Side-chain swaps in a nanobody against carboxymethylenebutenolidase

A lone arginine, set on a helix among mostly apolar side chains, distinguished the site studied on this carboxymethylenebutenolidase from Alphaproteobacteria. All structures and binding outcomes were computed, and none was checked by experiment.

Target sequence: MGETITLRGADGFEFSAYHEQAFTPRKGGVIVLQEIFGIDRHIRADVERWAKAGYEAIAPSLYDRRERHFTAAHDPEGLAAGVAHARATPLEQALTDIAACRDFLAARGKVFVVGYCYGGSLTWLSAAKVEGIAAAASYYGSLVQANAALRPLCPTIIHLGHTDPGIPADEVEKAVHEHNPDVPVYIYEGAGHGFNNDSPERYNEEAADLARARTRELFENA

Starting nanobody: QVQLVESGGGLVQAGGSLRLSCAASRRISDDYAMAWFRQAPGKEREFVAKILWGKDITTYGDSVKGRFTISRDKGKNTVYLQMDSLKPEDTAVYYCAAGDIIFALGHPAEIEYWGQGTQVTVSS

Predicted structure:
């Protein structure tokens, strides 16, 4: 039921975004930030879940400067292609597109950011660098630890899987709290990297349900 | 192009120690991590440890935590893996790896540069 729209960032580049109106009276706007696989079925479903919860939701296609409308299956070839596109996309260009989504949504109320993996890293960076975000929820972002000294401009929460082989959850929590003691870091026992993605090899339903509930609570109370 | 060359593998008795080294042919960016993966016969490559090049922050796989130590010498462009209290289950080809920290680097597909591998064999 969502549609693809075109937005233009401050650098003049036009990019595509998957957009859905709120299904009920609008509570706010949510920017949904992709994993490495582009705007795939998981990201489209997440946009639709936010719309059903009463949020206008938008997911920017962050690789459009490399390949417009990129999406990939969760298999070795898709993973390799997504990695190549992410590597070729400077973080500042991604932040420019996120800011354009913020501008688009802000006309109608508060703006929130949620993101996963690659998008989880961008969510943390956005919370610190993009003004006008009312709250942010970062899921398993690899850049959080190295950037733990950044100070979010808005209420922000972090969701981490305890068994994530690439993200040492307890150490990330320590690093974040050294500089930002008020940022909640939720660590999910038995959950690995990508636990919110319903692909069979990574999904942890109990952790995903709880993380989503905590994210909704944050956004509803901001 | 970055070439990664491992050394230090070999045969060791259970309970023993080895130190692996990996030299990079070019300077490693502060936006990268260097890592070790391993591959036992018939298994997929699995994450062992990584170290962020810019911030000296380390991550370990659960099966090696407390026994292995990753470290770096930026001046020599080299990463090390000190392996203590070795077990037969640690027998594998060990690969040096490097990649951009925008990725978690826990999956082989996220790695940009691989070494050729060095064999570690732990006998009982």

Numbering ran sequentially along each chain rather than by an antibody scheme. In the binder's CDR3 loop, I101 and I102 made backbone hydrogen bonds to target S142, F103 lay on an apolar patch, and E112 formed a salt bridge with the target's arginine, R87. CDR2 reached target Q145, A146, G166 and P168. Each design was built on the current lead, initially this nanobody, and compared with it.

1. The first design combined I102T and F103Y in CDR3. Binder I102 had contacted target L91, Y118 and L143, while F103 had covered target I36, V83 and A86. A large impairment was predicted, and the swaps were dropped. The binder could not be placed reliably, perhaps because both swaps brought hydroxyl groups, which are costly to bury, onto largely apolar surfaces.

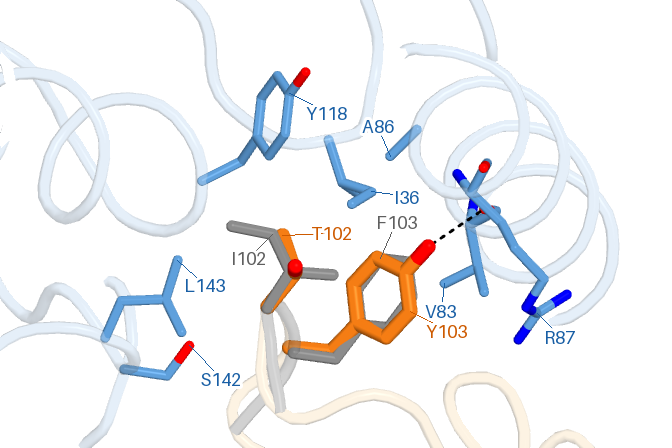
I102T and F103Y near target I36, V83, Y118 and L143, with old side chains gray, new ones orange and target residues blue. Each close-up shows one of several predicted models, with close polar atoms joined by dashes; the text follows the consensus of the predictions, so the two can differ.

2. L52V shortened a CDR2 residue that had rested on target A146, and G106T added a side chain where CDR3 had grazed target G166. The binder showed a predicted gain in affinity and became the current lead. V52 kept no stable contact, but T106 settled against target G166 and binder I57 reached target A146. Either rearrangement could have helped, as the swaps were not separated.

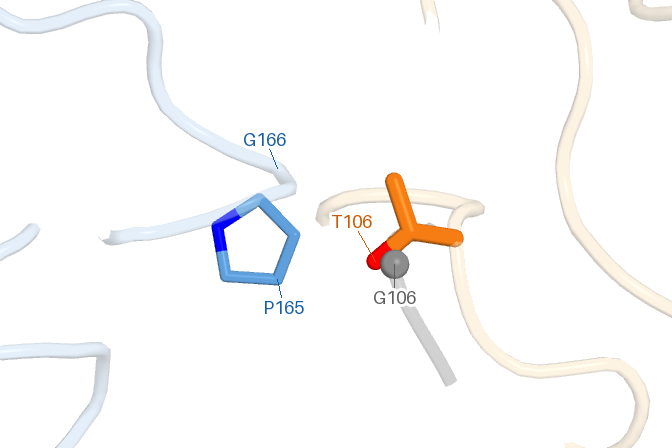
G106T beside target P165 and G166.

3. A104T enlarged a CDR3 alanine that lay against target G166. Modelled binding rose, and the swap was carried forward. The threonine contacted target I167 instead, suggesting that its short branch filled space beside that apolar side chain better than a single methyl group had.

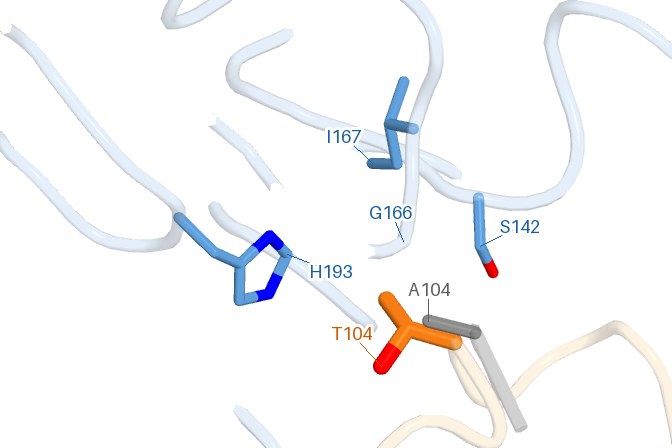
A104T among target S142, G166, I167 and H193.

4. F103T removed the CDR3 ring that spanned target I36, V83, A86 and R87. The computed verdict was essentially unchanged binding, and the current lead stayed. T103 still met target I36 and V83, although a backbone hydrogen bond between binder E110 and target R87 disappeared. Neighbors may have compensated, since binder I102, T104 and H107 gained contacts with target A86, G166 and P76, respectively.

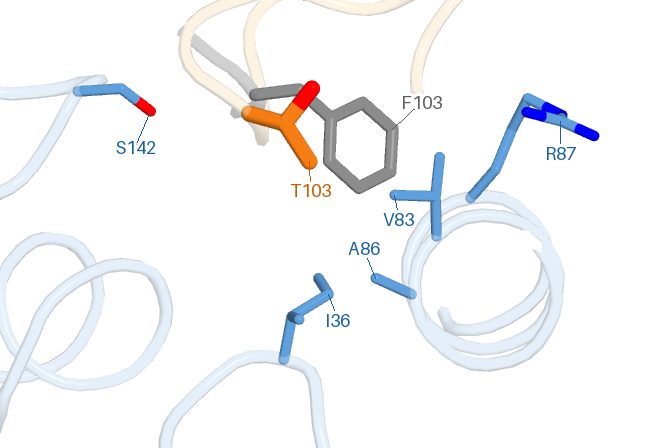
F103T facing target I36, V83, A86 and R87.

5. F103L replaced the same ring, while E112V removed the CDR3 carboxylate paired with target R87. Predicted binding deteriorated sharply against the current lead. L103 touched only target I36 and V83, V112 met target R87 without a salt bridge, and binder E110 lost its backbone bond. Because the preceding design had tolerated losing both the ring and that bond, the missing charge pair was the likelier cause.

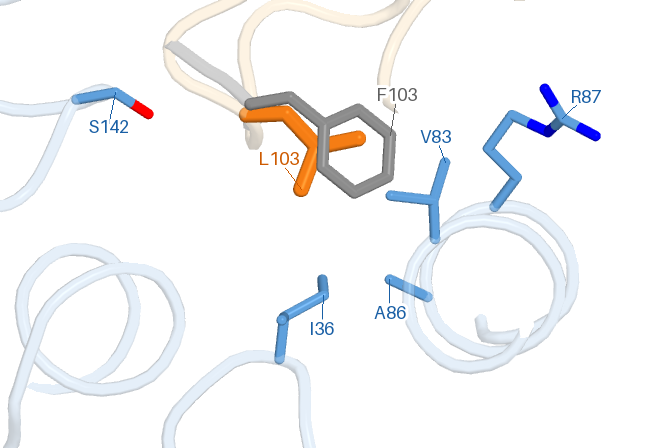
F103L near target I36, V83, A86 and R87.

6. T59H altered a CDR2 residue resting on target G166, and E110W the CDR3 residue with the backbone bond to target R87. The pair was modelled as a severe impairment. H59 shifted to target P168, and W110 kept the bond while reaching target L79 and V83. However, binder K50 lost its hydrogen bond to the target G166 backbone, and binder H107 left target L79. The larger rings may have displaced these established contacts.

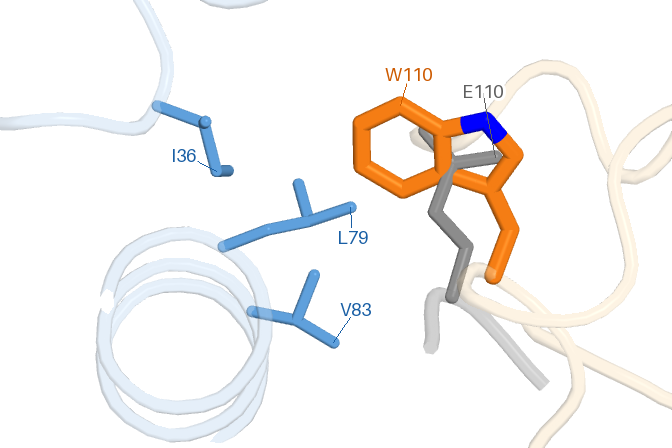
E110W beside target I36, L79 and V83.

7. I102R put a charge where the CDR3 isoleucine had nestled against target L91, Y118 and L143. The binder showed a loss in predicted affinity relative to the current lead. The arginine retained contacts with target S142 and L143 and added hydrogen bonds to the backbone of target A86 and T89. These apparently did not repay the lost apolar packing and the cost of stripping water from a charge.

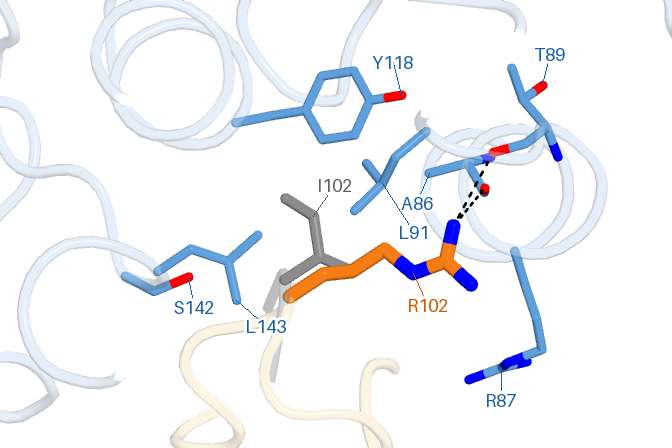
I102R among target A86, T89, L91, Y118 and L143.

8. I57Y changed a CDR2 residue lying across target Q145 and A146, and I111L a CDR3 residue that only brushed target R87. Computed binding rose, making this design the current lead. Both new residues kept their predecessors' partners. Binder T104 gained target H193, whereas binder K55 lost its hydrogen bond to the target A146 backbone and F103 withdrew from target R87. The broad tyrosine ring plausibly covered its patch better, though its contribution was not isolated.

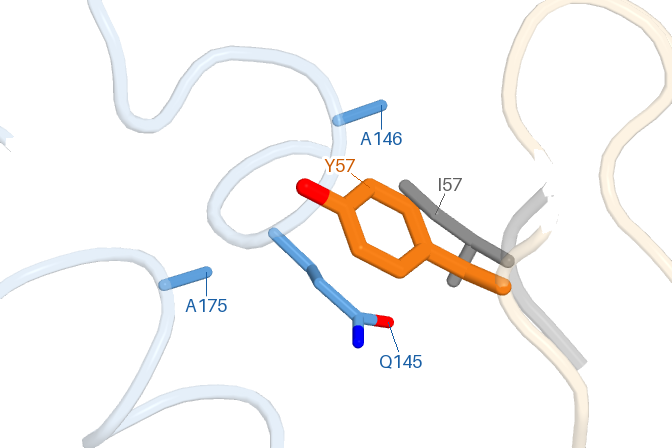
I57Y near target Q145, A146 and A175.

9. In CDR3, T106E introduced an acid at the fringe of target P165 and G166, and E112A removed the acid paired with target R87. The predicted verdict was greatly reduced binding. No dependable bound arrangement emerged. Alanine could not form the salt bridge, which echoed design 5, but the new charge at position 106 might also have contributed.

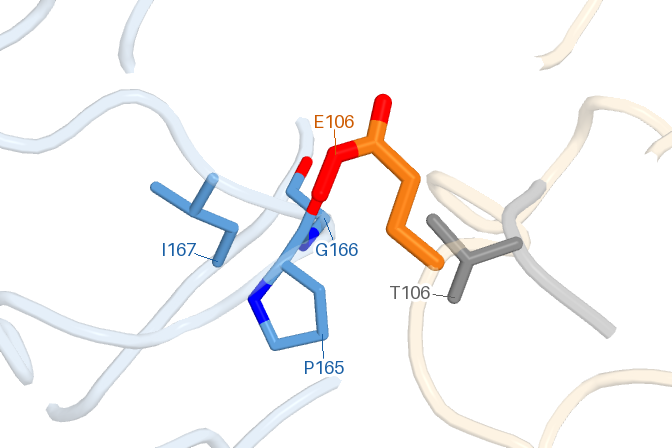
T106E beside target P165, G166 and I167.

10. Y57V took the CDR2 ring off target Q145 and A146, while T104F enlarged the CDR3 threonine touching target I167 and H193. Modelled binding deteriorated steeply. V57 retained only target Q145. F104 kept both partners and added target G166, and binder F103 and A109 reached target R87 and A80, respectively. Crowding at position 104, reduced coverage at 57, or both may have outweighed these additions.

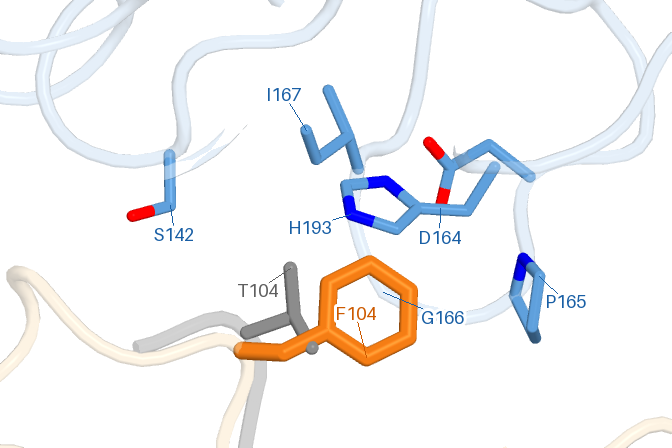
T104F among target P165, G166, I167 and H193.

11. Y57W enlarged the binder ring on target Q145 and A146, and F103M replaced the one on target I36, V83 and A86 with a flexible chain. The prediction was a major impairment. Both residues kept their partners, binder A109 gained target A80, and binder E110 lost its backbone bond to target R87. Since design 4 had tolerated that loss, the contacts did not explain the drop.

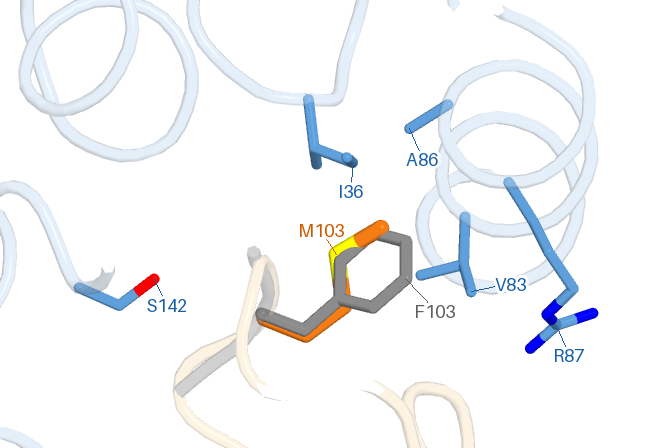
F103M facing target I36, V83, A86 and R87.

12. Y57I restored the original CDR2 residue over target Q145 and A146, and I101A trimmed a CDR3 residue that touched target L143 and bonded to target S142. Expected affinity fell below that of the current lead. I57 kept both partners, while A101 kept the backbone bond but lost target L143. Binder E110 traded its bond to target R87 for contact with target L79. Less buried surface at either swapped position was a plausible cause.

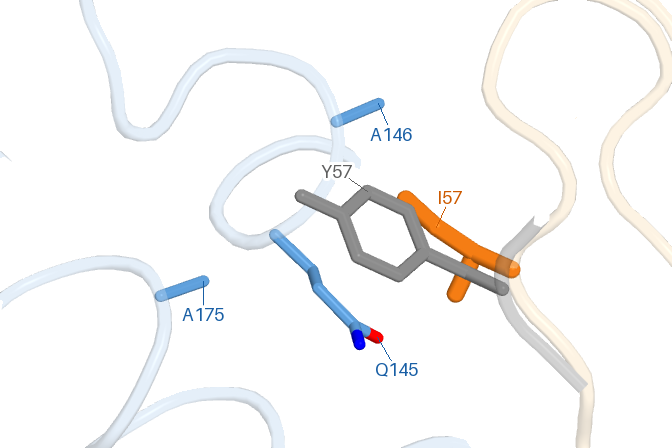
Y57I beside target Q145, A146 and A175.

13. F103L again removed the CDR3 ring from target I36, V83 and A86, now with T106A at the edge of target P165 and G166. Binding held roughly steady in the model, and neither swap was kept. L103 retained only target V83 and A106 met target P165, while binder Y57 and I102 picked up target A175 and L91, respectively, perhaps in compensation. Tolerance of leucine here strengthened the case against E112V in design 5.

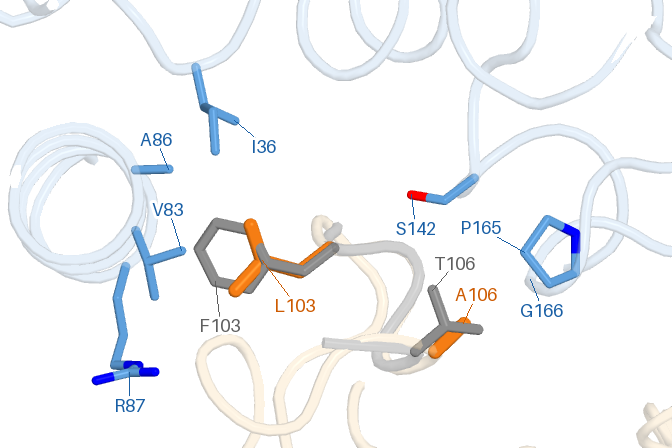
F103L and T106A with target I36, V83, A86, P165 and G166.

14. I101L moved the branch point of the CDR3 residue that contacted target L143 and bonded to target S142. The modelled verdict was little change in binding, so isoleucine remained. Leucine preserved the backbone bond but left target L143, while binder I102 gained target L91. The backbone interaction therefore seemed to accommodate either isomer.

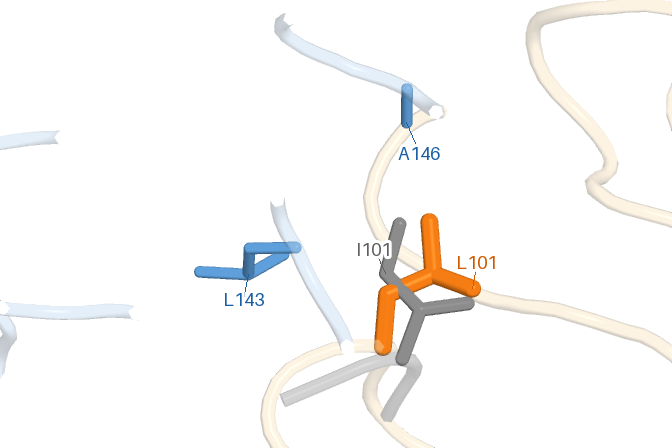
I101L near target L143 and A146.

15. Y57I, over target Q145 and A146, was paired with T104G, which deleted the CDR3 side chain touching target I167 and H193. Predicted binding deteriorated versus the current lead. I57 held both contacts and binder K55 regained its bond to the target A146 backbone, but G104 merely skimmed target S142 and G166. Lost packing and a looser loop offered a likely reason, although removing the tyrosine may have shared the blame.

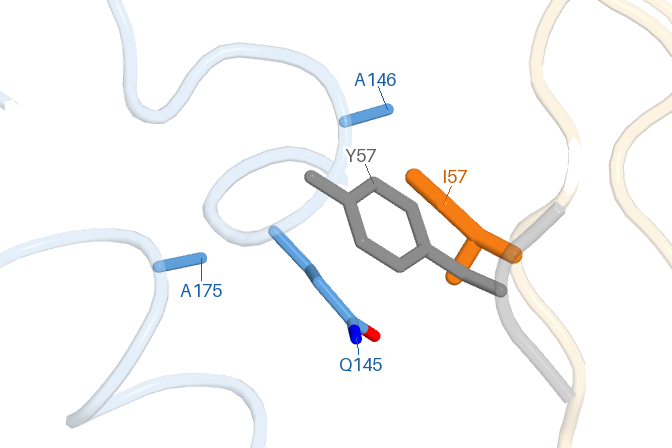
Y57I facing target Q145, A146 and A175.

16. T106G and L111Y changed peripheral CDR3 residues, the former lightly touching target P165 and G166 and the latter target R87. A large impairment was computed, with no trustworthy placement of the binder from which to read contacts. The starting nanobody had accommodated glycine at 106, so suspicion fell on the bulky tyrosine or on the combination.

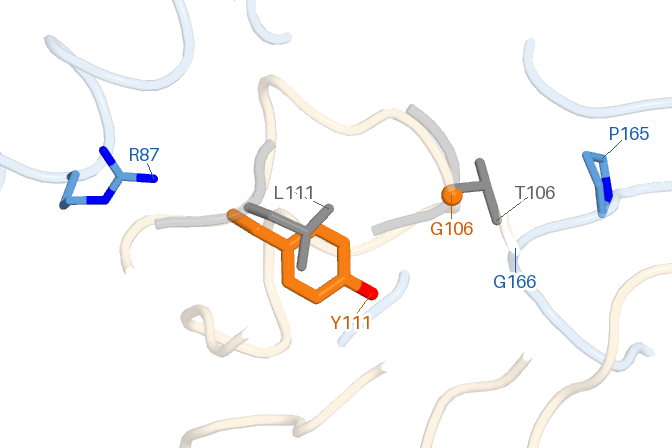
T106G and L111Y with target R87, P165 and G166.

Design 8 was the best overall. It carried L52V, I57Y, A104T, G106T and I111L, had a confidently modelled interface, and was predicted to bind far better than the starting nanobody.

Final sequence: QVQLVESGGGLVQAGGSLRLSCAASRRISDDYAMAWFRQAPGKEREFVAKIVWGKDYTTYGDSVKGRFTISRDKGKNTVYLQMDSLKPEDTAVYYCAAGDIIFTLTHPAELEYWGQGTQVTVSS

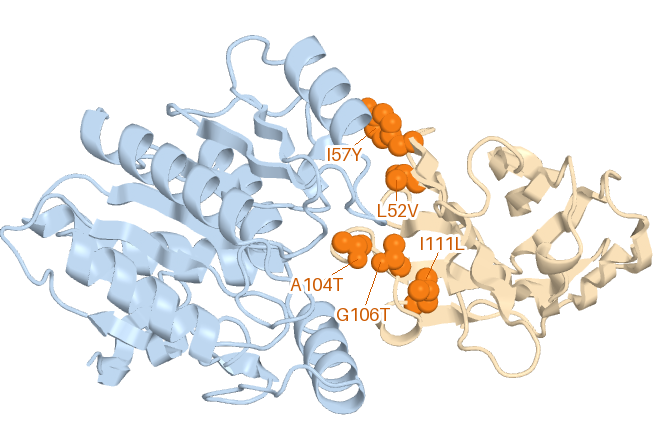
The final complex, with the target pale blue, the binder pale orange and side chains that differ from the start as orange spheres.

Taken together, the predictions favored an interface carried by CDR3. Sizeable aliphatic residues suited binder positions 101 and 102, whose backbones bonded to target S142, with I102 lying against target Y118 and L143. A compact threonine suited position 104, beside target I167 and H193, and glutamate at 112 complemented target R87. In CDR2, the favored design laid Y57 across target Q145 and A146 and kept the bond from K50 to the target G166 backbone. Binder position 103 was more forgiving, accepting threonine or, in one pairing, leucine on the apolar patch around target V83.

The predictions most directly disfavored arginine at binder position 102. Paired swaps also warned, less conclusively, against removing the charge at 112, placing glycine or phenylalanine at 104, replacing the tyrosine at 57, adding hydroxyls at both 102 and 103, and introducing large rings at 59, 110 or 111. Added contacts often accompanied weaker predicted binding, so matching each side chain's size and polarity to its patch appeared to matter more than reaching additional target residues.